# Mutating a nanobody against an AlpA family regulator

The target is an AlpA family transcriptional regulator from Sutterellaceae.

Target sequence: MLKEKMMSNERISGVQAVRLIPAKTVARILNINVRTVWKFMQNKPNFPQPLKRFPRYTRWNEADILNWRDTPQI

Starting nanobody, numbered sequentially like the target: QVQLQESGGGLVQAGGSLRLSCTYSGQTSSIAHMGWFRQAPGKERETVATIVISNGRTQYADAVKGRFTISRDNAKDTVYLEMNSLKPEDTAVYYCASLTYVSDDYGLINWGQGTQVTVSS

All structures and binding effects here are computed rather than measured, and may be mistaken.

## 1. D105R

In the D105R variant, predicted recognition of the target improves over the starting design. Either residue at this CDR3 position forms a backbone hydrogen bond with target L20, so the contacts do not explain the gain, although the binder shifts its pose. D105R is carried forward.

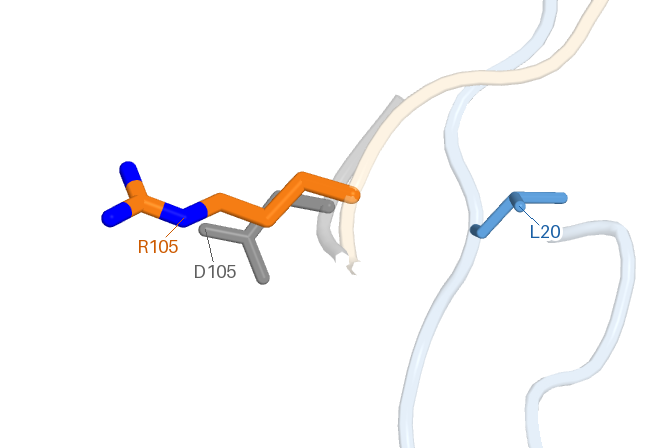
D105R beside target L20, with the old side chain gray, the new one orange and target residues blue. Each close-up shows one of several predicted models, with close polar atoms joined by dashes; the text counts only contacts that most of the models share.

## 2. I109A

I109A gives a worse predicted binder than the best design so far. This CDR3 residue keeps its backbone hydrogen bond with target Q16, but alanine no longer reaches target V18. The lost hydrophobic contact is the likely cost, and isoleucine stays.

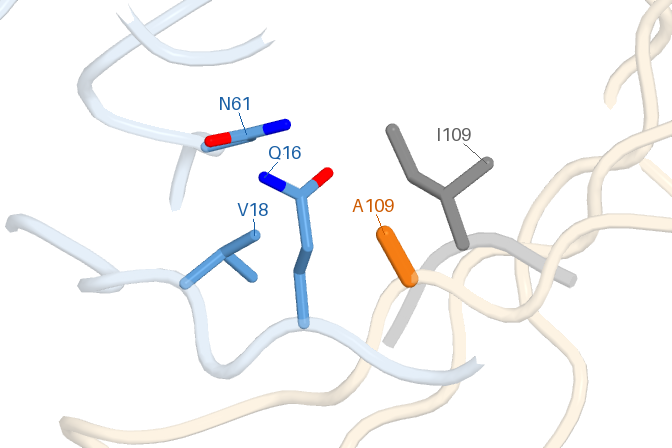
I109A with target Q16, V18 and N61.

## 3. Y106S

Y106S leaves the modelled hold on the target far looser. The CDR3 tyrosine rests against target A17, whereas with serine no reliable binding arrangement emerges. The ring may cover target surface or support the loop in a way that a small polar group cannot. Tyrosine stays.

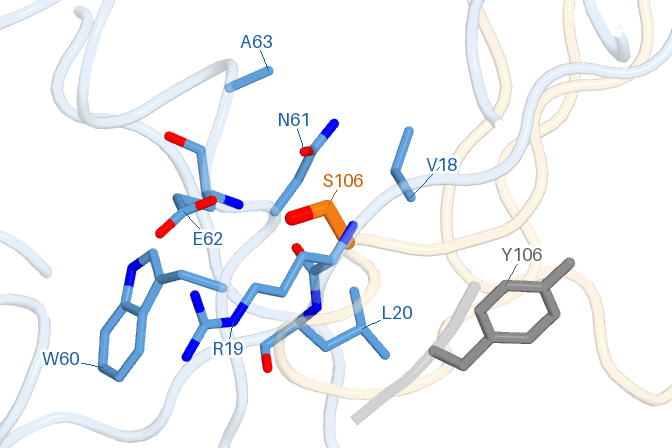
Y106S overlaid on the earlier design's pose, near target V18, R19 and L20.

## 4. S103N/R105G

Given S103N/R105G, predicted binding drops sharply. In CDR3, S103 only grazes target L20, while R105 bonds to its backbone. The variant has no dependable pose. Glycine may make the loop too flexible, but asparagine could also be responsible, and neither is kept.

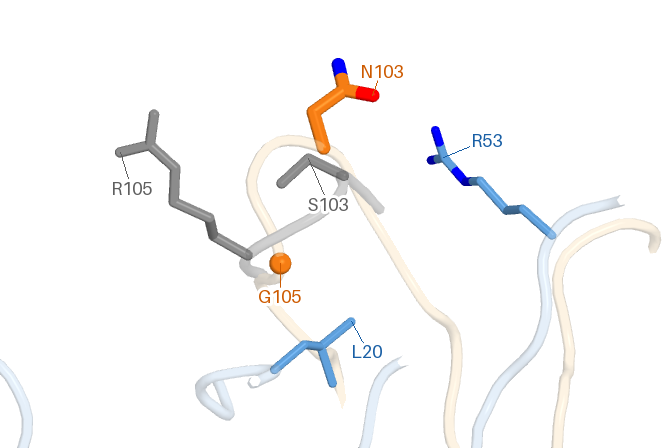
S103N/R105G overlaid on the earlier design's pose, with target L20 and R53.

## 5. R57N/V102H

My guess from the prediction is that R57N/V102H leaves binding about unchanged. In CDR2, R57 lies against target Q49 and hydrogen-bonds to it and to the backbone of target M41. The shorter asparagine retains only the Q49 bond. In CDR3, V102 brushes target R53, and histidine finds no lasting partner. The lost contacts seem dispensable, but neither mutation is adopted.

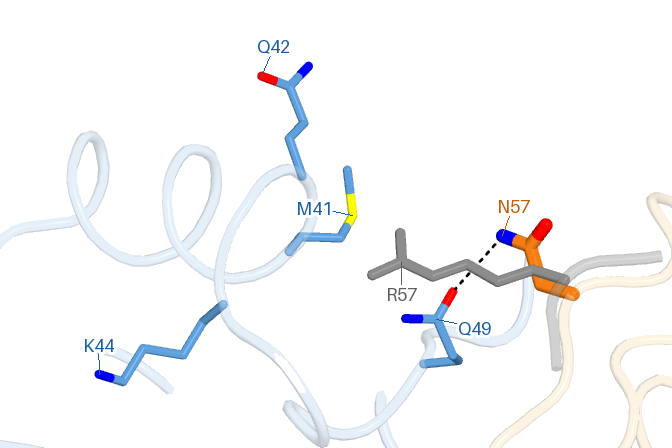
R57N with target M41, Q42, K44 and Q49.

## 6. R105M

Computed affinity following R105M turns out about the same. The backbone bond with target L20 persists. Since neutral methionine does as well as arginine, the earlier gain probably comes from removing aspartate rather than adding positive charge. R105 stays.

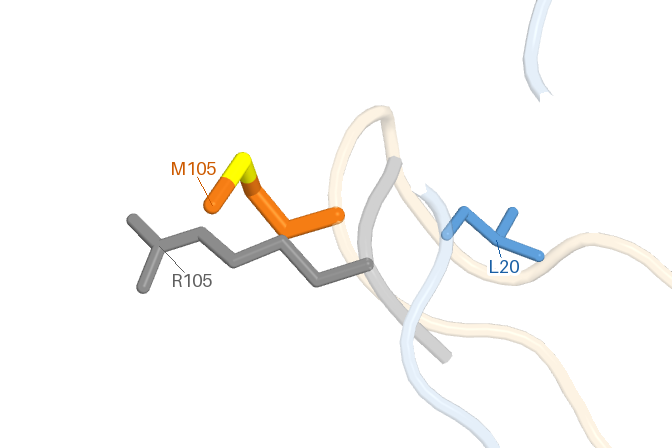
R105M beside target L20.

## 7. A32M/D104L

In the A32M/D104L variant, predicted recognition improves over the best design so far. In CDR1, A32 touches only target L51, while methionine extends to target K52 and R53. The neighboring binder residue H33 also gains contact with L51.

In CDR3, leucine keeps the aspartate's contact with target Y57 and its backbone hydrogen bond to target R59, and now nestles against R59 too. Lysine and arginine have long hydrocarbon stems, which can make good partners for nonpolar side chains. Either mutation could supply the gain, and both are carried forward.

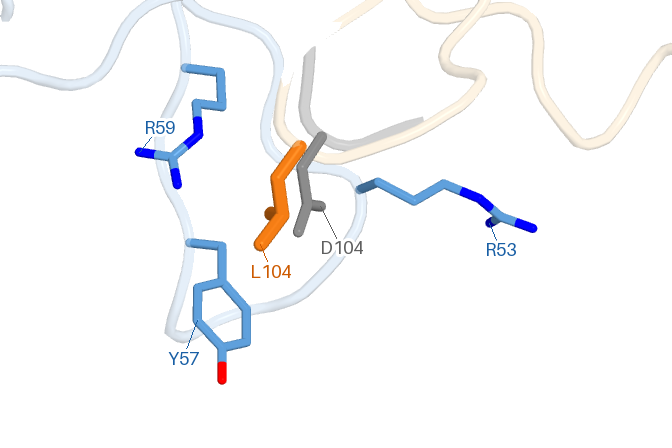
D104L with target R53, Y57 and R59.

## 8. V52T/G107W

V52T/G107W gives a far worse predicted binder. V52 in CDR2 leans on target Q49, and G107 in CDR3 pairs its backbone with target V18. The variant cannot be placed with confidence. Threonine adds polarity at a similar size, while tryptophan adds great bulk where the backbones meet. Crowding is plausible, though this pair cannot establish it. Both are discarded.

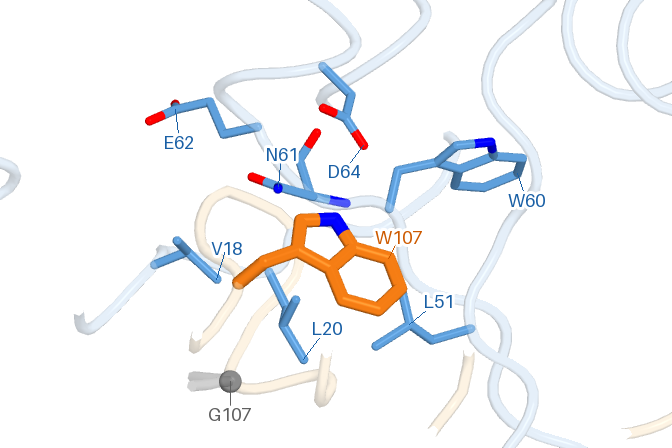
G107W overlaid on the earlier design's pose, near target V18, L20 and L51.

## 9. G107L

G107L leaves the predicted grip far looser, with no trustworthy pose. Here, replacing the glycine is enough by itself. Its pairing with target V18 may leave no room for a side chain, or require a backbone shape that glycine adopts most easily. Glycine stays.

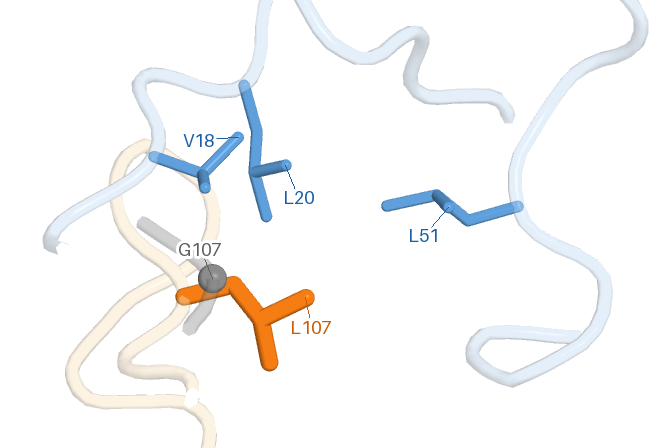
G107L with target V18, L20 and L51.

## 10. I109V

Given I109V, predicted binding stays roughly level. Valine preserves the backbone bond with target Q16 and the contact with target V18, while trading the packing against Q16 for contact with target M1. Unlike alanine, it appears large enough to cover V18. With no gain, I109 remains.

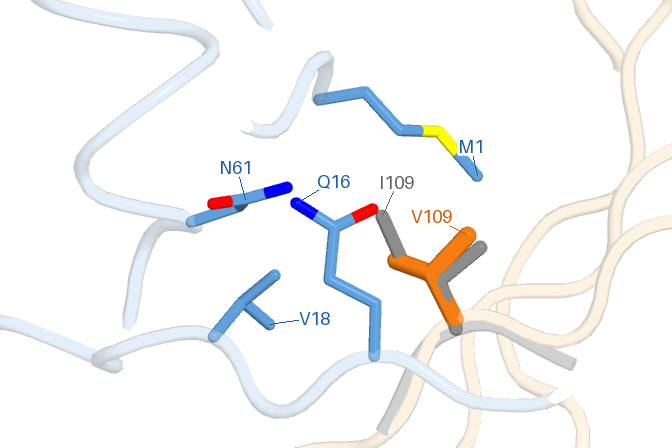
I109V with target M1, Q16, V18 and N61.

## 11. N110S

I expect N110S to leave binding essentially unchanged. Both side chains at this CDR3 position merely skim target G14 and V15, so there seems little to lose or gain. N110 stays.

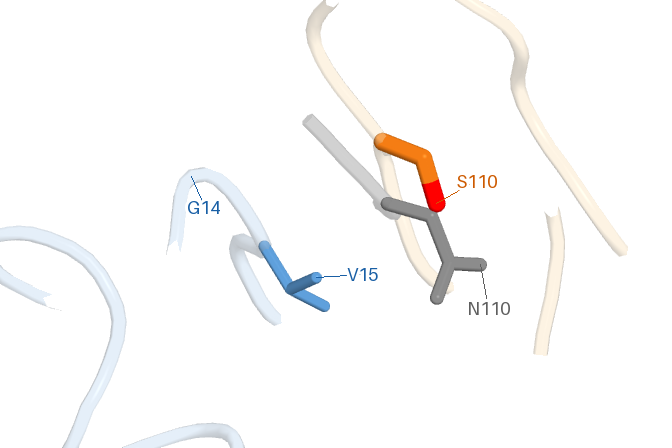
N110S beside target G14 and V15.

## 12. N110D

Predicted affinity following N110D is also about unchanged. Aspartate sits more closely against target V15, but a charged group gains little from a nonpolar neighbor. The position appears tolerant, and asparagine is retained.

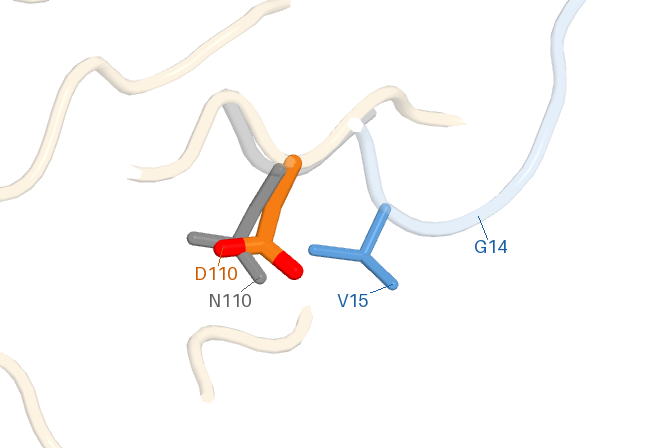
N110D beside target G14 and V15.

## 13. M32A/L104E

In the M32A/L104E variant, modelled recognition is poorer than in the best design so far. Alanine gives up target K52 and R53, keeping only L51. Glutamate retains the contact with target Y57 and the backbone bond to target R59, but swaps leucine's packing against R59 for a salt bridge. Binder Y101 also loses touch with target L20.

The salt bridge apparently cannot offset the combined losses, perhaps because charged groups must shed water to pair. The cost cannot be assigned to either mutation, and both are dropped.

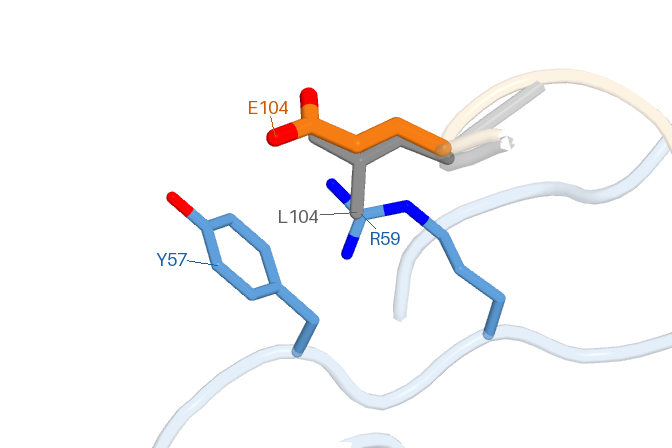
L104E with target Y57 and R59.

## 14. G107V

G107V gives a much worse predicted binder. In place of glycine's backbone pairing with target V18, there is no convincing arrangement at all. Even a side chain smaller than leucine seems to be too much, so G107 stays.

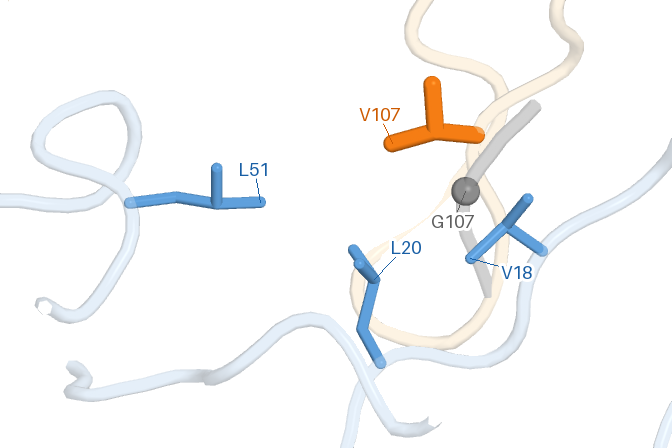
G107V with target V18, L20 and L51.

## 15. Y101F

Y101F leaves the predicted hold on the target tighter. Either ring at this CDR3 position lies against target L20, R53 and F54, so the contacts alone show no reason for the gain. Removing the hydroxyl may spare the cost of burying a polar group in a largely hydrophobic patch. Y101F is carried forward.

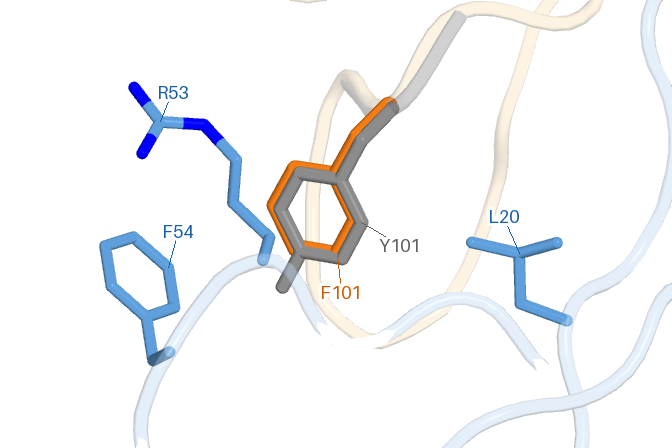
Y101F with target L20, R53 and F54.

## 16. L104W/Y106D

Given L104W/Y106D, computed binding drops steeply, and no credible pose remains. L104 fits against target Y57 and R59, where tryptophan may be too bulky. Y106 now only brushes target V18 and L20, yet this is another large loss accompanying its replacement, which suggests a role in shaping the loop. The effects cannot be separated, and neither mutation is kept.

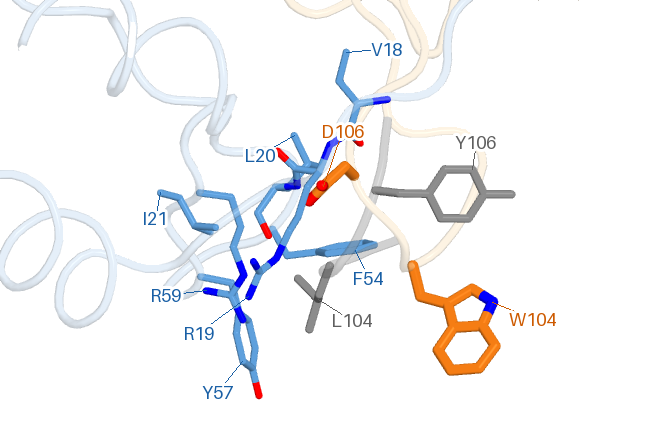
L104W/Y106D overlaid on the earlier design's pose, near target V18, L20, Y57 and R59.

## 17. R57A/L104D

My guess from the model is that R57A/L104D weakens binding. Alanine loses the arginine's hydrogen bond and packing with target Q49. Aspartate keeps the backbone bond to target R59 but no longer rests against it or Y57. Either loss could matter, so R57 and L104 both stay.

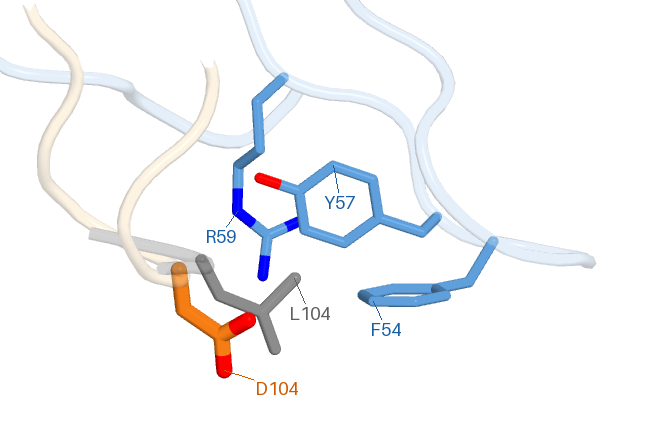
L104D with target F54, Y57 and R59.

## 18. G107N/I109R

Predicted affinity following G107N/I109R turns out far lower, with the binder's placement unresolved. The original residues pair with the backbones of target V18 and Q16, respectively. Losing the glycine could suffice, judging by earlier variants, although arginine also brings charge to the hydrophobic contact with V18. Both are discarded.

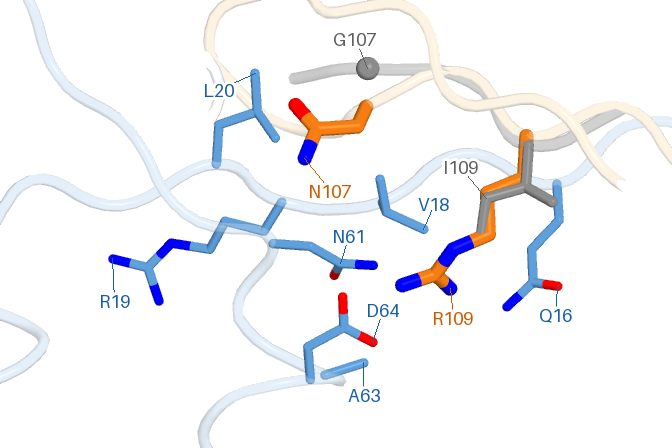
G107N/I109R overlaid on the earlier design's pose, near target Q16, V18 and L20.

## 19. R57V

In the R57V variant, predicted recognition about equals that of the best design so far. Valine cannot hydrogen-bond to target Q49 but still lies against it. Together with the asparagine variant, this suggests that either kind of contact can serve. R57 is retained.

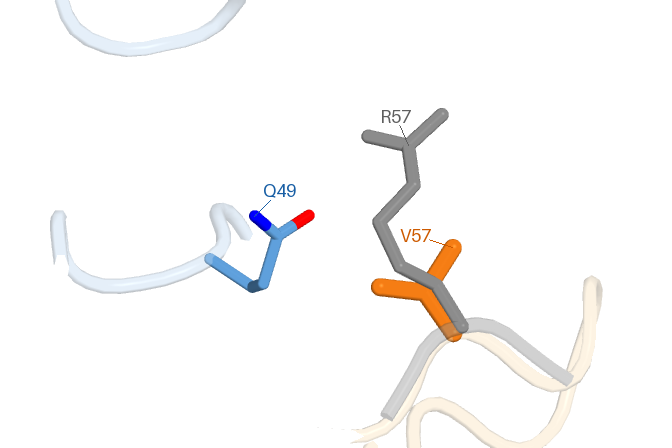
R57V beside target Q49.

## The resulting design

The best design overall carries A32M/Y101F/D104L/D105R. It is predicted to bind far better than the starting nanobody, with a confidently modelled interface.

Final sequence: QVQLQESGGGLVQAGGSLRLSCTYSGQTSSIMHMGWFRQAPGKERETVATIVISNGRTQYADAVKGRFTISRDNAKDTVYLEMNSLKPEDTAVYYCASLTFVSLRYGLINWGQGTQVTVSS

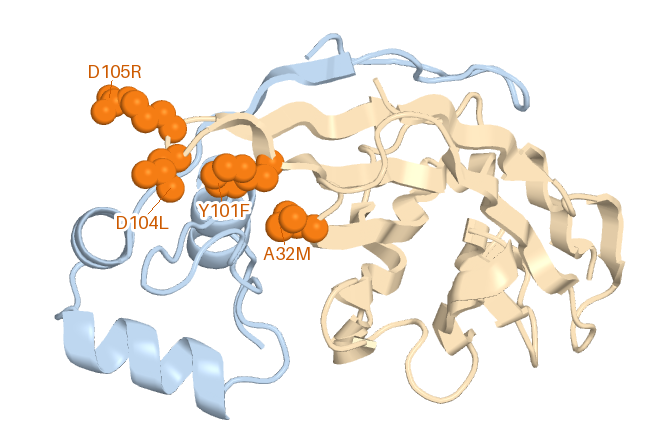
The final complex, with the target pale blue, the binder pale orange and side chains that differ from the start as orange spheres.

## What this target wants

The predictions favor preserving the backbone pairing of binder R105, G107, I109 and W111 with target L20, V18, Q16 and G14, respectively. Along this stretch, keep glycine at 107 and tyrosine at 106, since every variant replacing either suffers a large predicted loss. Position 109 suits isoleucine or valine rather than alanine, and 105 suits arginine or methionine rather than aspartate. Position 110 accepts each small polar residue tried.

Nearby, the predictions favor nonpolar side chains: phenylalanine at binder 101 against target L20, R53 and F54, and the combination of methionine at 32 against target L51 through R53 with leucine at 104 against target Y57 and R59. Binder H33, V52 and R57 meet target Q49, with some latitude at 57. Binder Q59, L99 and L108 also contribute contacts but are untested.

Avoid choosing acidic residues simply because the target displays arginines. In these predictions, the better designs cover that surface with nonpolar groups and leave the backbone pairing undisturbed.